The target is a DUF2960 domain-containing protein.

Target sequence: MTHKVRYKFNGVAKEISFSYSRYRNMHEAVADAEGLDLTHFLQTEQRVATISKGKATVRNFRDAEFVKMGFTELYFLKNGQE

Starting nanobody (VHH), with both chains numbered sequentially: QVQLQESGGGLVQAGGSLRLSCKASGILLSRTIVTWYRQAPGKERELVALIPTDGTTETVDSVKGRFTISRDNVQNTVYLEMNNLKPEDTAVYYCNADNVARGLSYWGQGTQVTVSS

Computed backbone of the complex, before any changes:
Amino acid sequence: MTHKVRYKFNGVAKEISFSYSRYRNMHEAVADAEGLDLTHFLQTEQRVATISKGKATVRNFRDAEFVKMGFTELYFLKNGQE
Amino acid sequence: QVQLQESGGGLVQAGGSLRLSCKASGILLSRTIVTWYRQAPGKERELVALIPTDGTTETVDSVKGRFTISRDNVQNTVYLEMNNLKPEDTAVYYCNADNVARGLSYWGQGTQVTVSS
Repeated sequence: MTHKVRYKFNGVAKEISFSYSRYRNMHEAVADAEGLDLTHFLQTEQRVATISKGKATVRNFRDAEFVKMGFTELYFLKNGQE
Repeated sequence: QVQLQESGGGLVQAGGSLRLSCKASGILLSRTIVTWYRQAPGKERELVALIPTDGTTETVDSVKGRFTISRDNVQNTVYLEMNNLKPEDTAVYYCNADNVARGLSYWGQGTQVTVSS
């Protein structure tokens, strides 16, 4: 199943298609679209997830780090699946 | 040149307290996620506590209520306050600072904590 995602990267609005067969979430998809290497981020996110036991801390960490990378206004497009 | 320097370790009796420091130069710890690890002889390095850039703190269950992580942005230092120490807390304690957005990770040399019974 293919989804559409909108975001801004360094203030520039963009739209991509992505699939859950390749990406776990829209954050990973937009980072790949911008050519960013998430290896270090994913290792650190796992560290946060291990200690916080899957609480909202992980989501807040991910959102804050993506803002620092230059991402804003990141969301799925509703009804973009047809 | 980025340097992390741990200090505050030592020998302490069970029930005692220590405060570890991780002082940085060449980077701002306020822009990093800082993690304390520990490693006892013959054991794998284990996560103890962390503090992301937003200041939220997390500690593992085995030290919850006894250890507190904090950051002082003026001194560019992260602390691990350790209370009610037990012999099983004996280990080398390491700090790690991660600028995750830049993919840069730095380690200190470690400080020994020894808790006698």

All structures and binding effects described here are computed predictions, not laboratory measurements.

## Variant 1

The binder edits are T to I at position 59 (CDR2) and D to F at position 98 (CDR3). T59 only grazes target I51, whereas D98 hydrogen-bonds to target H40 and T44 and forms a salt bridge with R47. In silico, affinity falls far below that of the starting design, which remains the incumbent. No reliable pose emerges. Phenylalanine cannot reproduce the carboxylate's polar bonds, a plausible cause, although the edits are not separated.

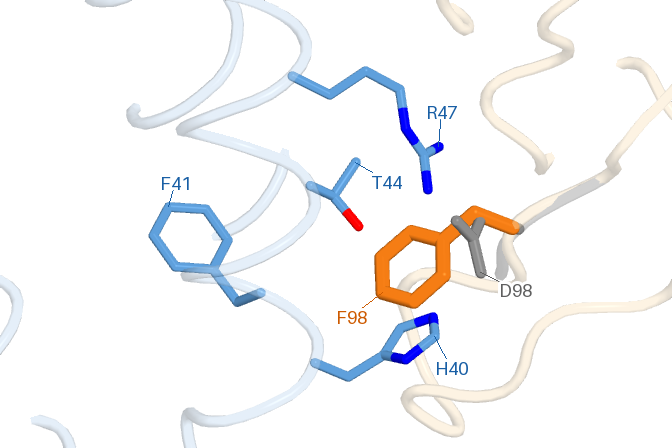
D to F at position 98, overlaid on the earlier pose, with the old side chain gray, the new one orange and target H40, F41, T44 and R47 blue. These views use one predicted model apiece and draw its polar contacts as dashes; some don't hold up in repeat predictions, and the text doesn't count them.

## Variant 2

This variant tries E to K at position 58 (CDR2) and S to E at position 105 (CDR3). E58 lies against target I51, S52 and T57, hydrogen-bonding to the last, and S105 brushes target H40. Predicted binding drops. The binder cannot be placed with confidence, so contacts do not reveal which change of charge is responsible.

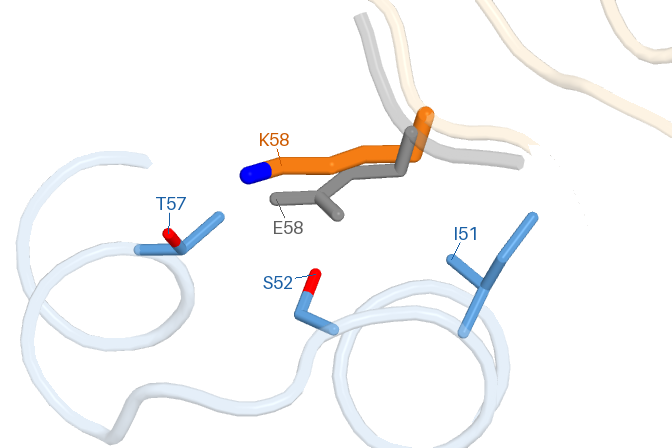
E to K at position 58, with target I51, S52 and T57.

## Variant 3

The edits are T to F at position 35 (CDR1) and V to D at position 100 (CDR3). T35 hydrogen-bonds to target R47, and V100 nestles against target F41, T44, F61 and E65. Binding is expected to be about as strong as before, and the incumbent stays.

F35 rests on target T44 and V48, while D100 only skims H40, E65 and K68. The binder's N99 backbone gains a hydrogen bond to target K68, but its I33 loses target T44, and its L47 and L50 lose target R47. New aromatic packing may offset the loss of valine's nonpolar contacts.

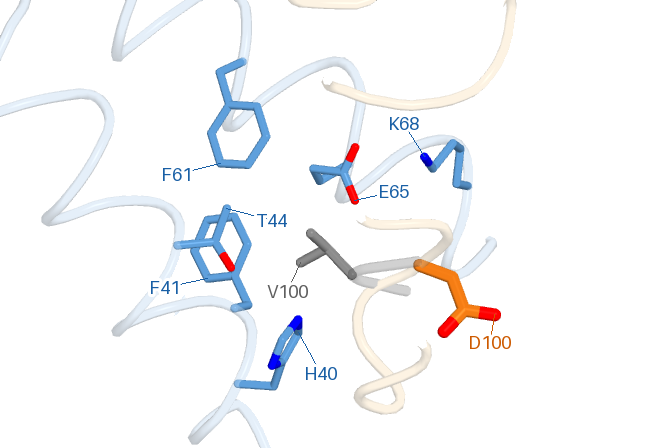
V to D at position 100, with target H40, F41, T44, F61, E65 and K68.

## Variant 4

T to Q at position 35 and D to Q at position 98 both replace polar partners of target R47. The computed call is that binding is sharply down, with no dependable pose. Glutamine can hydrogen-bond, but it is longer and neutral, so it probably substitutes poorly beside the positively charged arginine.

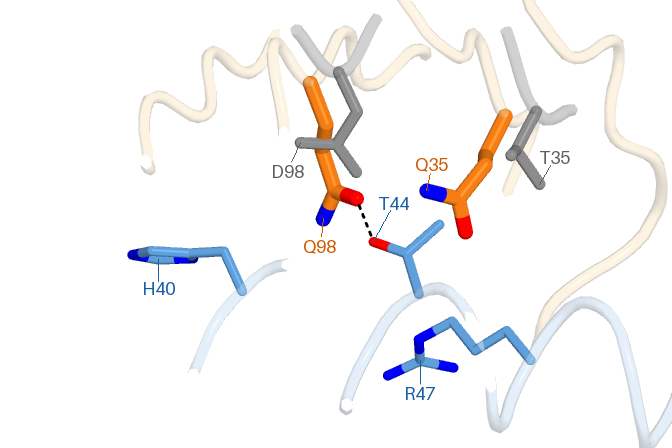
D to Q at position 98 and T to Q at position 35, with target H40, T44 and R47.

## Variant 5

CDR3 receives D to S at position 98 and V to I at position 100. D98 bonds to target H40, T44 and R47, and V100's contacts include target F41 and F61. Predicted engagement fades greatly, and the pose is uncertain. Serine is likely too short, as well as uncharged, to maintain the aspartate's network; isoleucine's extra carbon may also matter.

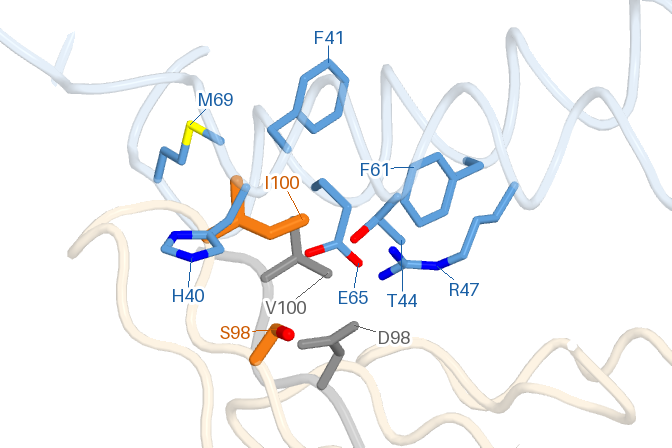
V to I at position 100 and D to S at position 98, with target H40, F41, T44, R47, F61, E65 and M69.

## Variant 6

D to E at position 98 lengthens the salt-bridge partner of target R47, while V to I at position 100 again enlarges the residue against target F41 and F61. Modelled affinity declines relative to the incumbent, without a reliable pose. The loss is milder than with serine alongside the same isoleucine, suggesting that negative charge helps at position 98. Either edit could explain the remaining deficit.

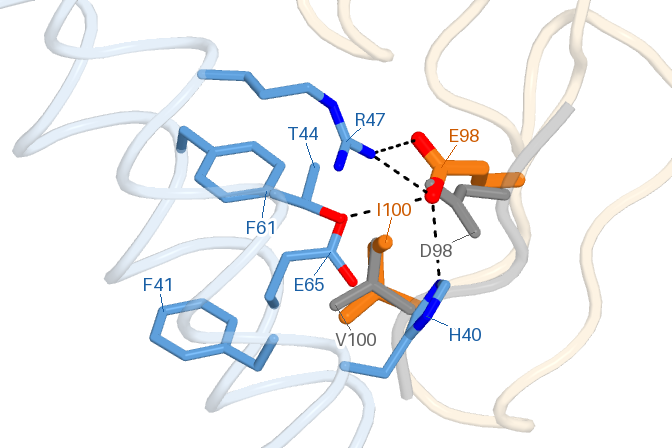
V to I at position 100 and D to E at position 98, with target H40, F41, T44, R47, F61 and E65.

## Variant 7

This variant tries N to H at position 96, D to S at position 98, N to Q at position 99 and S to T at position 105, all in CDR3. N96 and D98 bond to target R47, N99 has no lasting contact, and S105 grazes target H40. Binding drops steeply, per the model, and placement is unresolved. Losing the aspartate is again a likely contributor.

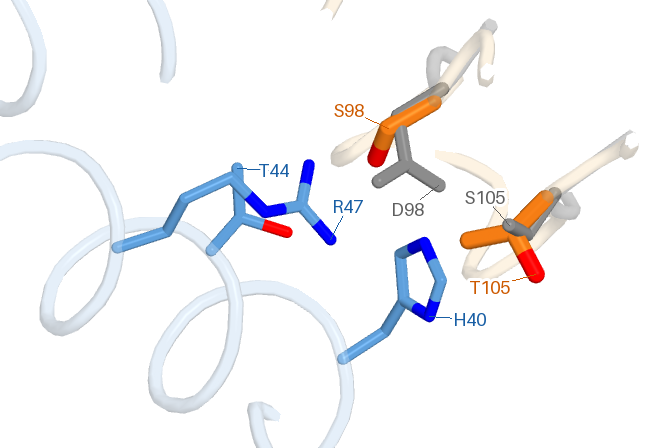
D to S at position 98 and S to T at position 105, overlaid on the earlier pose, with target H40, T44 and R47.

## Variant 8

The edits are T to P at position 53 (CDR2) and N to F at position 99. T53 lightly touches target K68, and N99 has no steady partner. There is reason to expect weaker binding. No trustworthy pose results, and the sparse original contacts do not explain the loss; altered loop shape is one possibility.

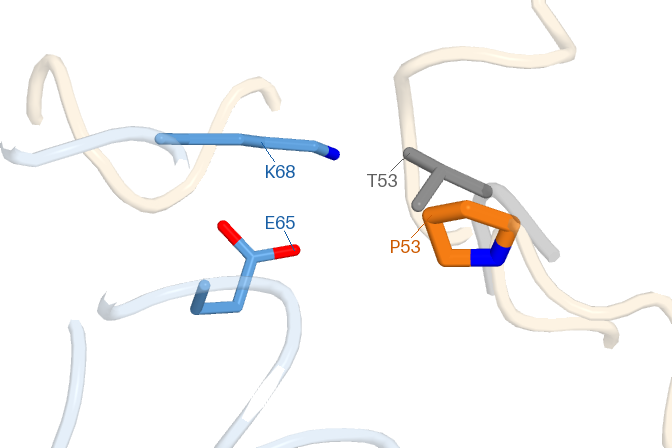
T to P at position 53, with target E65 and K68.

## Variant 9

This variant combines R to L at position 31 (CDR1), E to N at position 58, T to V at position 59 and V to L at position 100. R31 and T59 skim target K68 and I51, respectively; E58 hydrogen-bonds to target T57, and V100 meets target F41 and F61. The prediction puts binding far down, with no settled pose. Leucine may fit the valine's site poorly, but its effect cannot be isolated.

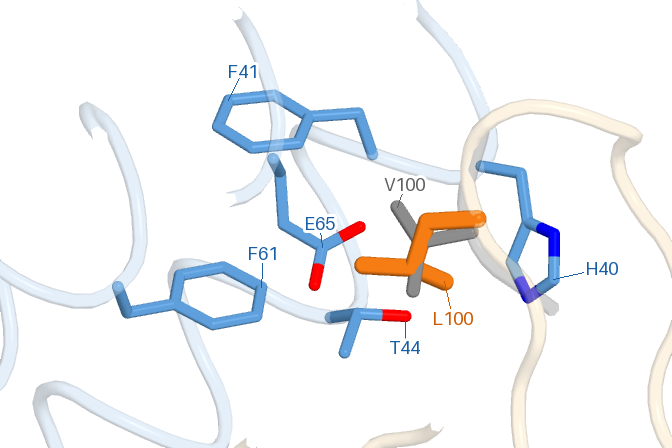
V to L at position 100, with target H40, F41, T44, F61 and E65.

## Variant 10

CDR2 receives L to W at position 50 and T to S at position 56. L50 sits against target R47, V48 and I51, and T56 against target T57. Modelled engagement weakens greatly, leaving the complex ill-defined. Tryptophan may be too bulky for this helical surface, although the lost threonine methyl could contribute.

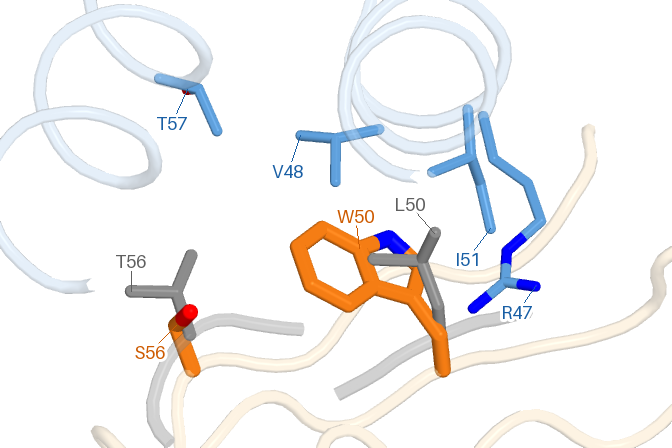
L to W at position 50 and T to S at position 56, with target R47, V48, I51 and T57.

## Variant 11

The edits are L to M at position 50, which contacts target R47, V48 and I51, and V to L at position 100, which contacts target F41, T44, F61 and E65. Computed affinity declines far below the incumbent's, and no credible pose appears. Both edits preserve nonpolar character, so shape seems to matter at one or both sites.

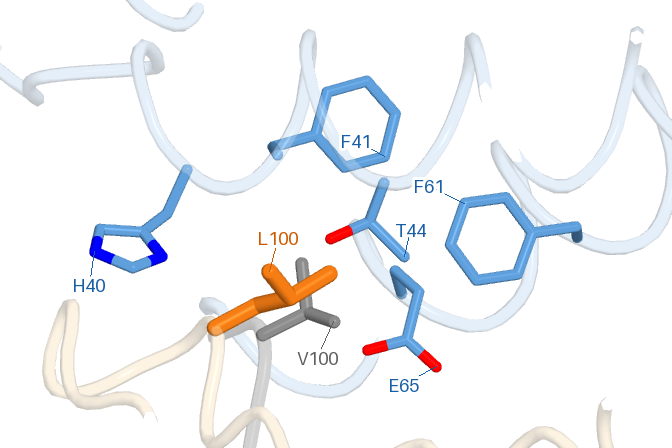
V to L at position 100, with target H40, F41, T44, F61 and E65.

## Variant 12

This variant tries L to F at position 50 and G to W at position 103 (CDR3). L50 covers target R47, V48 and I51, while G103 just reaches target H40. Predicted binding drops sharply. The pose is unreliable, but either added aromatic side chain could crowd the interface, and replacing glycine also restricts the backbone.

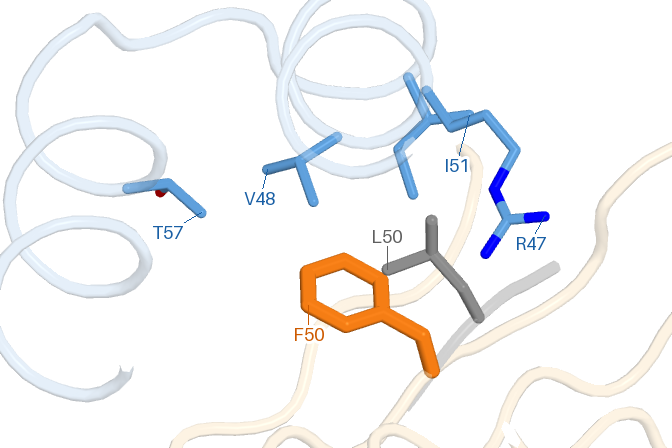
L to F at position 50, with target R47, V48, I51 and T57.

## Variant 13

The edits are I to A at position 33 (CDR1), E to I at position 58, V to N at position 100 and A to F at position 101 (CDR3). I33 and V100 share target T44 and F61, E58 bonds to target T57, and A101 rests on target K68. Binding is expected to be much weaker, with no clear placement. Removing nonpolar cover from target F61 is one possible cause.

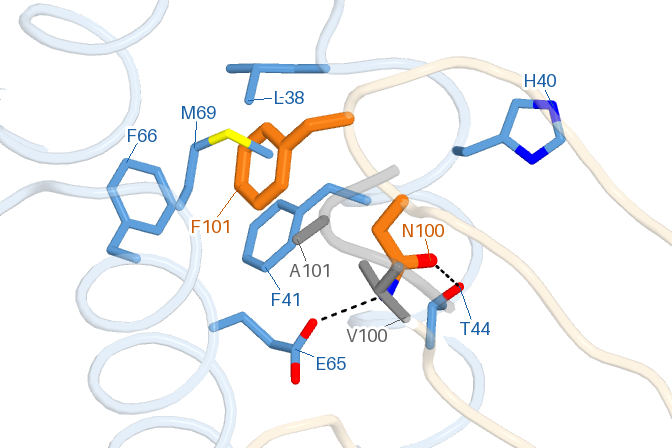
V to N at position 100 and A to F at position 101, with target L38, H40, F41, T44, E65, F66 and M69.

## Variant 14

CDR2 receives P to L at position 52 and T to A at position 59. P52 has no persistent contact, and T59 grazes target I51. The computed call is that binding is up, and this variant becomes the incumbent.

L52 lightly touches target V48, T57 and F61, while A59 still grazes I51; binder I33 loses its packing against target T44. Leucine may help by reaching a largely nonpolar patch or relieving proline's backbone constraint, though the alanine could share the credit.

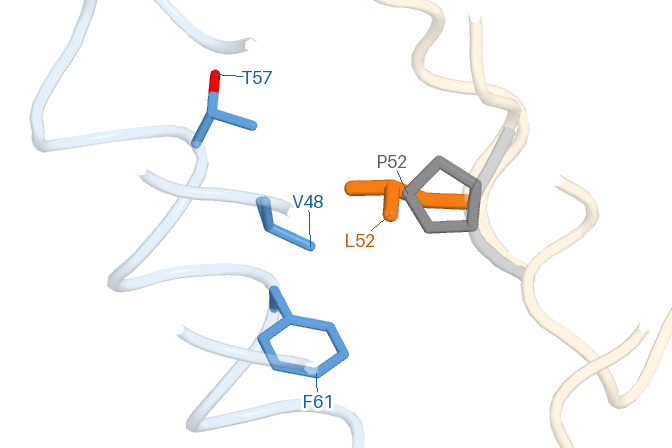
P to L at position 52, with target V48, T57 and F61.

## Variant 15

The edits are R to K at position 31, T to F at position 53, T to Y at position 56 and E to L at position 58. In the new incumbent, R31 brushes target K68 and T53 hydrogen-bonds to it; T56 brushes target T57 and E58 hydrogen-bonds to it. Predicted engagement fades greatly.

F53 lies against target A64, E65 and K68, Y56 against T57, and L58 against I51 and S52, while the K31 backbone bonds to K68. However, the hydrogen bonds from binder positions 53 and 58 disappear, as does that from T35 to target R47. Binder L50 and V60 also lose target V48 and I51, respectively. The new packing apparently fails to repay these losses.

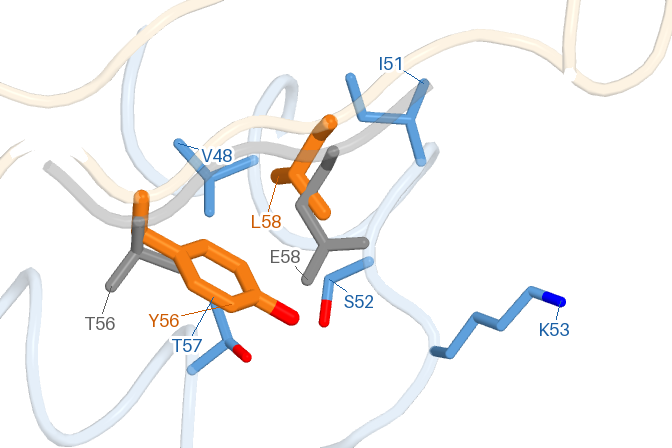
E to L at position 58 and T to Y at position 56, with target V48, I51, S52, K53 and T57.

## Variant 16

The edits are E to K at position 58 and G to A at position 103. E58 contacts target I51 and S52 and hydrogen-bonds to T57; G103 skims target H40. In silico, affinity improves over the incumbent, and both edits are carried forward.

K58 lies along target I51, S52 and T57 without the hydrogen bond, and A103 settles against H40, plausibly through its added methyl. The same lysine appears in the unfavorable variant 2, so the difference probably reflects the accompanying edit or the altered CDR2.

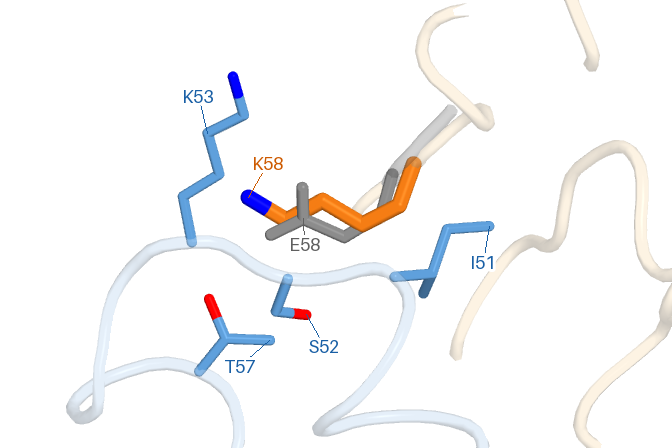
E to K at position 58, with target I51, S52, K53 and T57.

## Variant 17

This variant tries I to F at position 33, K to T at position 58, D to N at position 98 and V to N at position 100. I33 and V100 meet target F61, K58 follows target I51, S52 and T57, and D98 bonds to target H40, T44 and R47. Modelled binding drops steeply, with no dependable pose. Asparagine resembles aspartate but lacks its charge, so the lost salt bridge is a leading suspect among several.

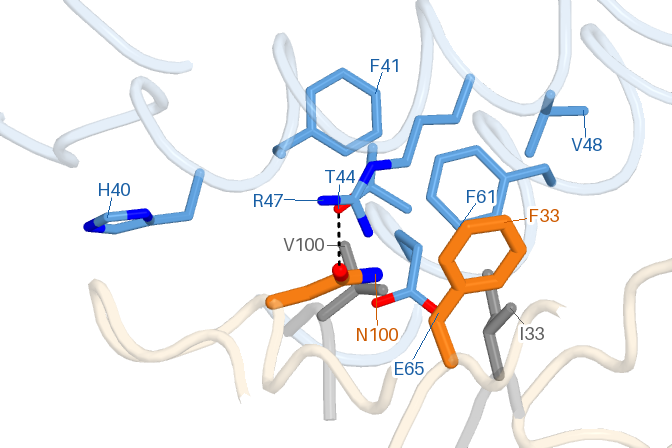
V to N at position 100 and I to F at position 33, with target H40, F41, T44, R47, V48, F61 and E65.

## Variant 18

The edits are I to V at position 33, T to S at position 53, L to K at position 104 (CDR3) and S to D at position 105. I33 contacts target F61, T53 hydrogen-bonds to target K68, and L104 and S105 graze target H40. There is reason to expect stronger binding, and this variant becomes the incumbent.

V33 and S53 preserve their contacts with smaller side chains. K104 still grazes target H40, while D105 now sits against it. Binder T35 and L50 lose contact with target R47. Closer contact with the histidine may help, but no single edit is isolated.

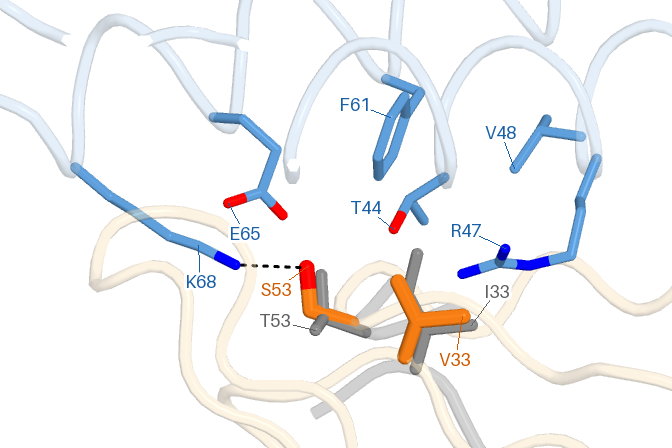
I to V at position 33 and T to S at position 53, with target T44, R47, V48, F61, E65 and K68.

## Variant 19

The edits are L to S at position 52 and V to H at position 100. L52 now rests against target V48 and F61, and V100 against target F41, T44, F61 and E65. Predicted engagement falls sharply, and the incumbent stays. No reliable pose emerges; these more polar side chains probably suit the surface around target F61 poorly.

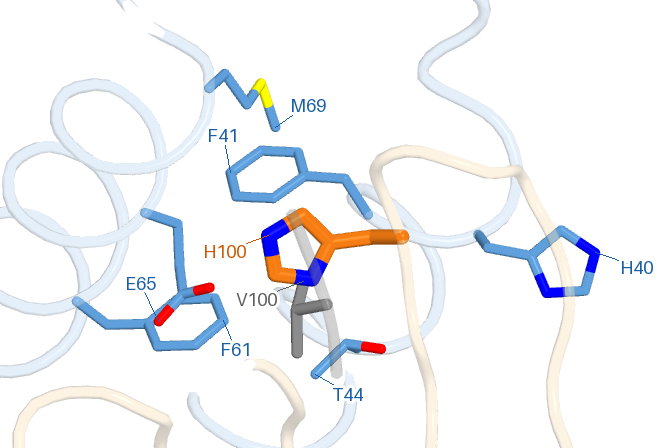
V to H at position 100, with target H40, F41, T44, F61, E65 and M69.

## Final design

Variant 18 is the overall best, combining its own edits with those of variants 14 and 16, and is predicted to bind far better than the start, with a confidently modelled interface.

Final sequence: QVQLQESGGGLVQAGGSLRLSCKASGILLSRTVVTWYRQAPGKERELVALILSDGTTKAVDSVKGRFTISRDNVQNTVYLEMNNLKPEDTAVYYCNADNVARAKDYWGQGTQVTVSS

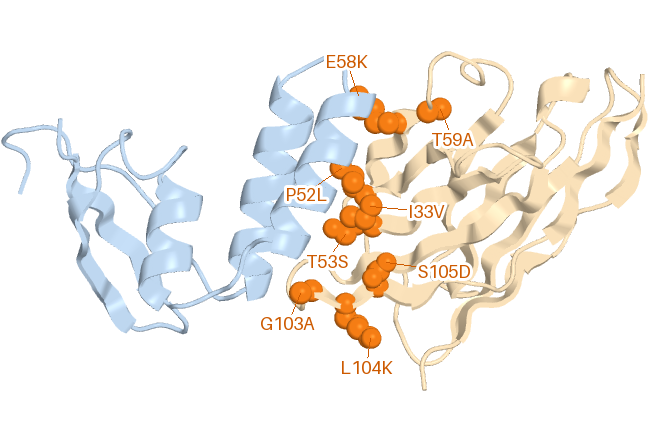
The final complex, with the target pale blue, the binder pale orange and side chains that differ from the start as orange spheres.

The predictions favor a binder with aspartate at position 98, bonding to target H40, T44 and R47, supported by framework Y37 at the same arginine. They favor aliphatic side chains on the target's helices: binder V100 against F41 and F61, V33 and L52 against F61, and L47, L50 and V60 against I51. Around these, binder A103 and D105 contact target H40, binder S53 and the R31 backbone hydrogen-bond to target K68, and the small A101 fits against target K68 and M69. Binder K58 lies along target I51 and S52, and binder D61 forms a salt bridge with target K53.

The predictions disfavor replacing D98, especially with a neutral residue, and exchanging L50 for an aromatic residue or methionine. No variant replacing V100 improves, although aspartate is tolerated alongside F35. Because edits always come in combination, these preferences remain inferences, but they point to preserving the charged anchor and aliphatic packing while making modest changes around them.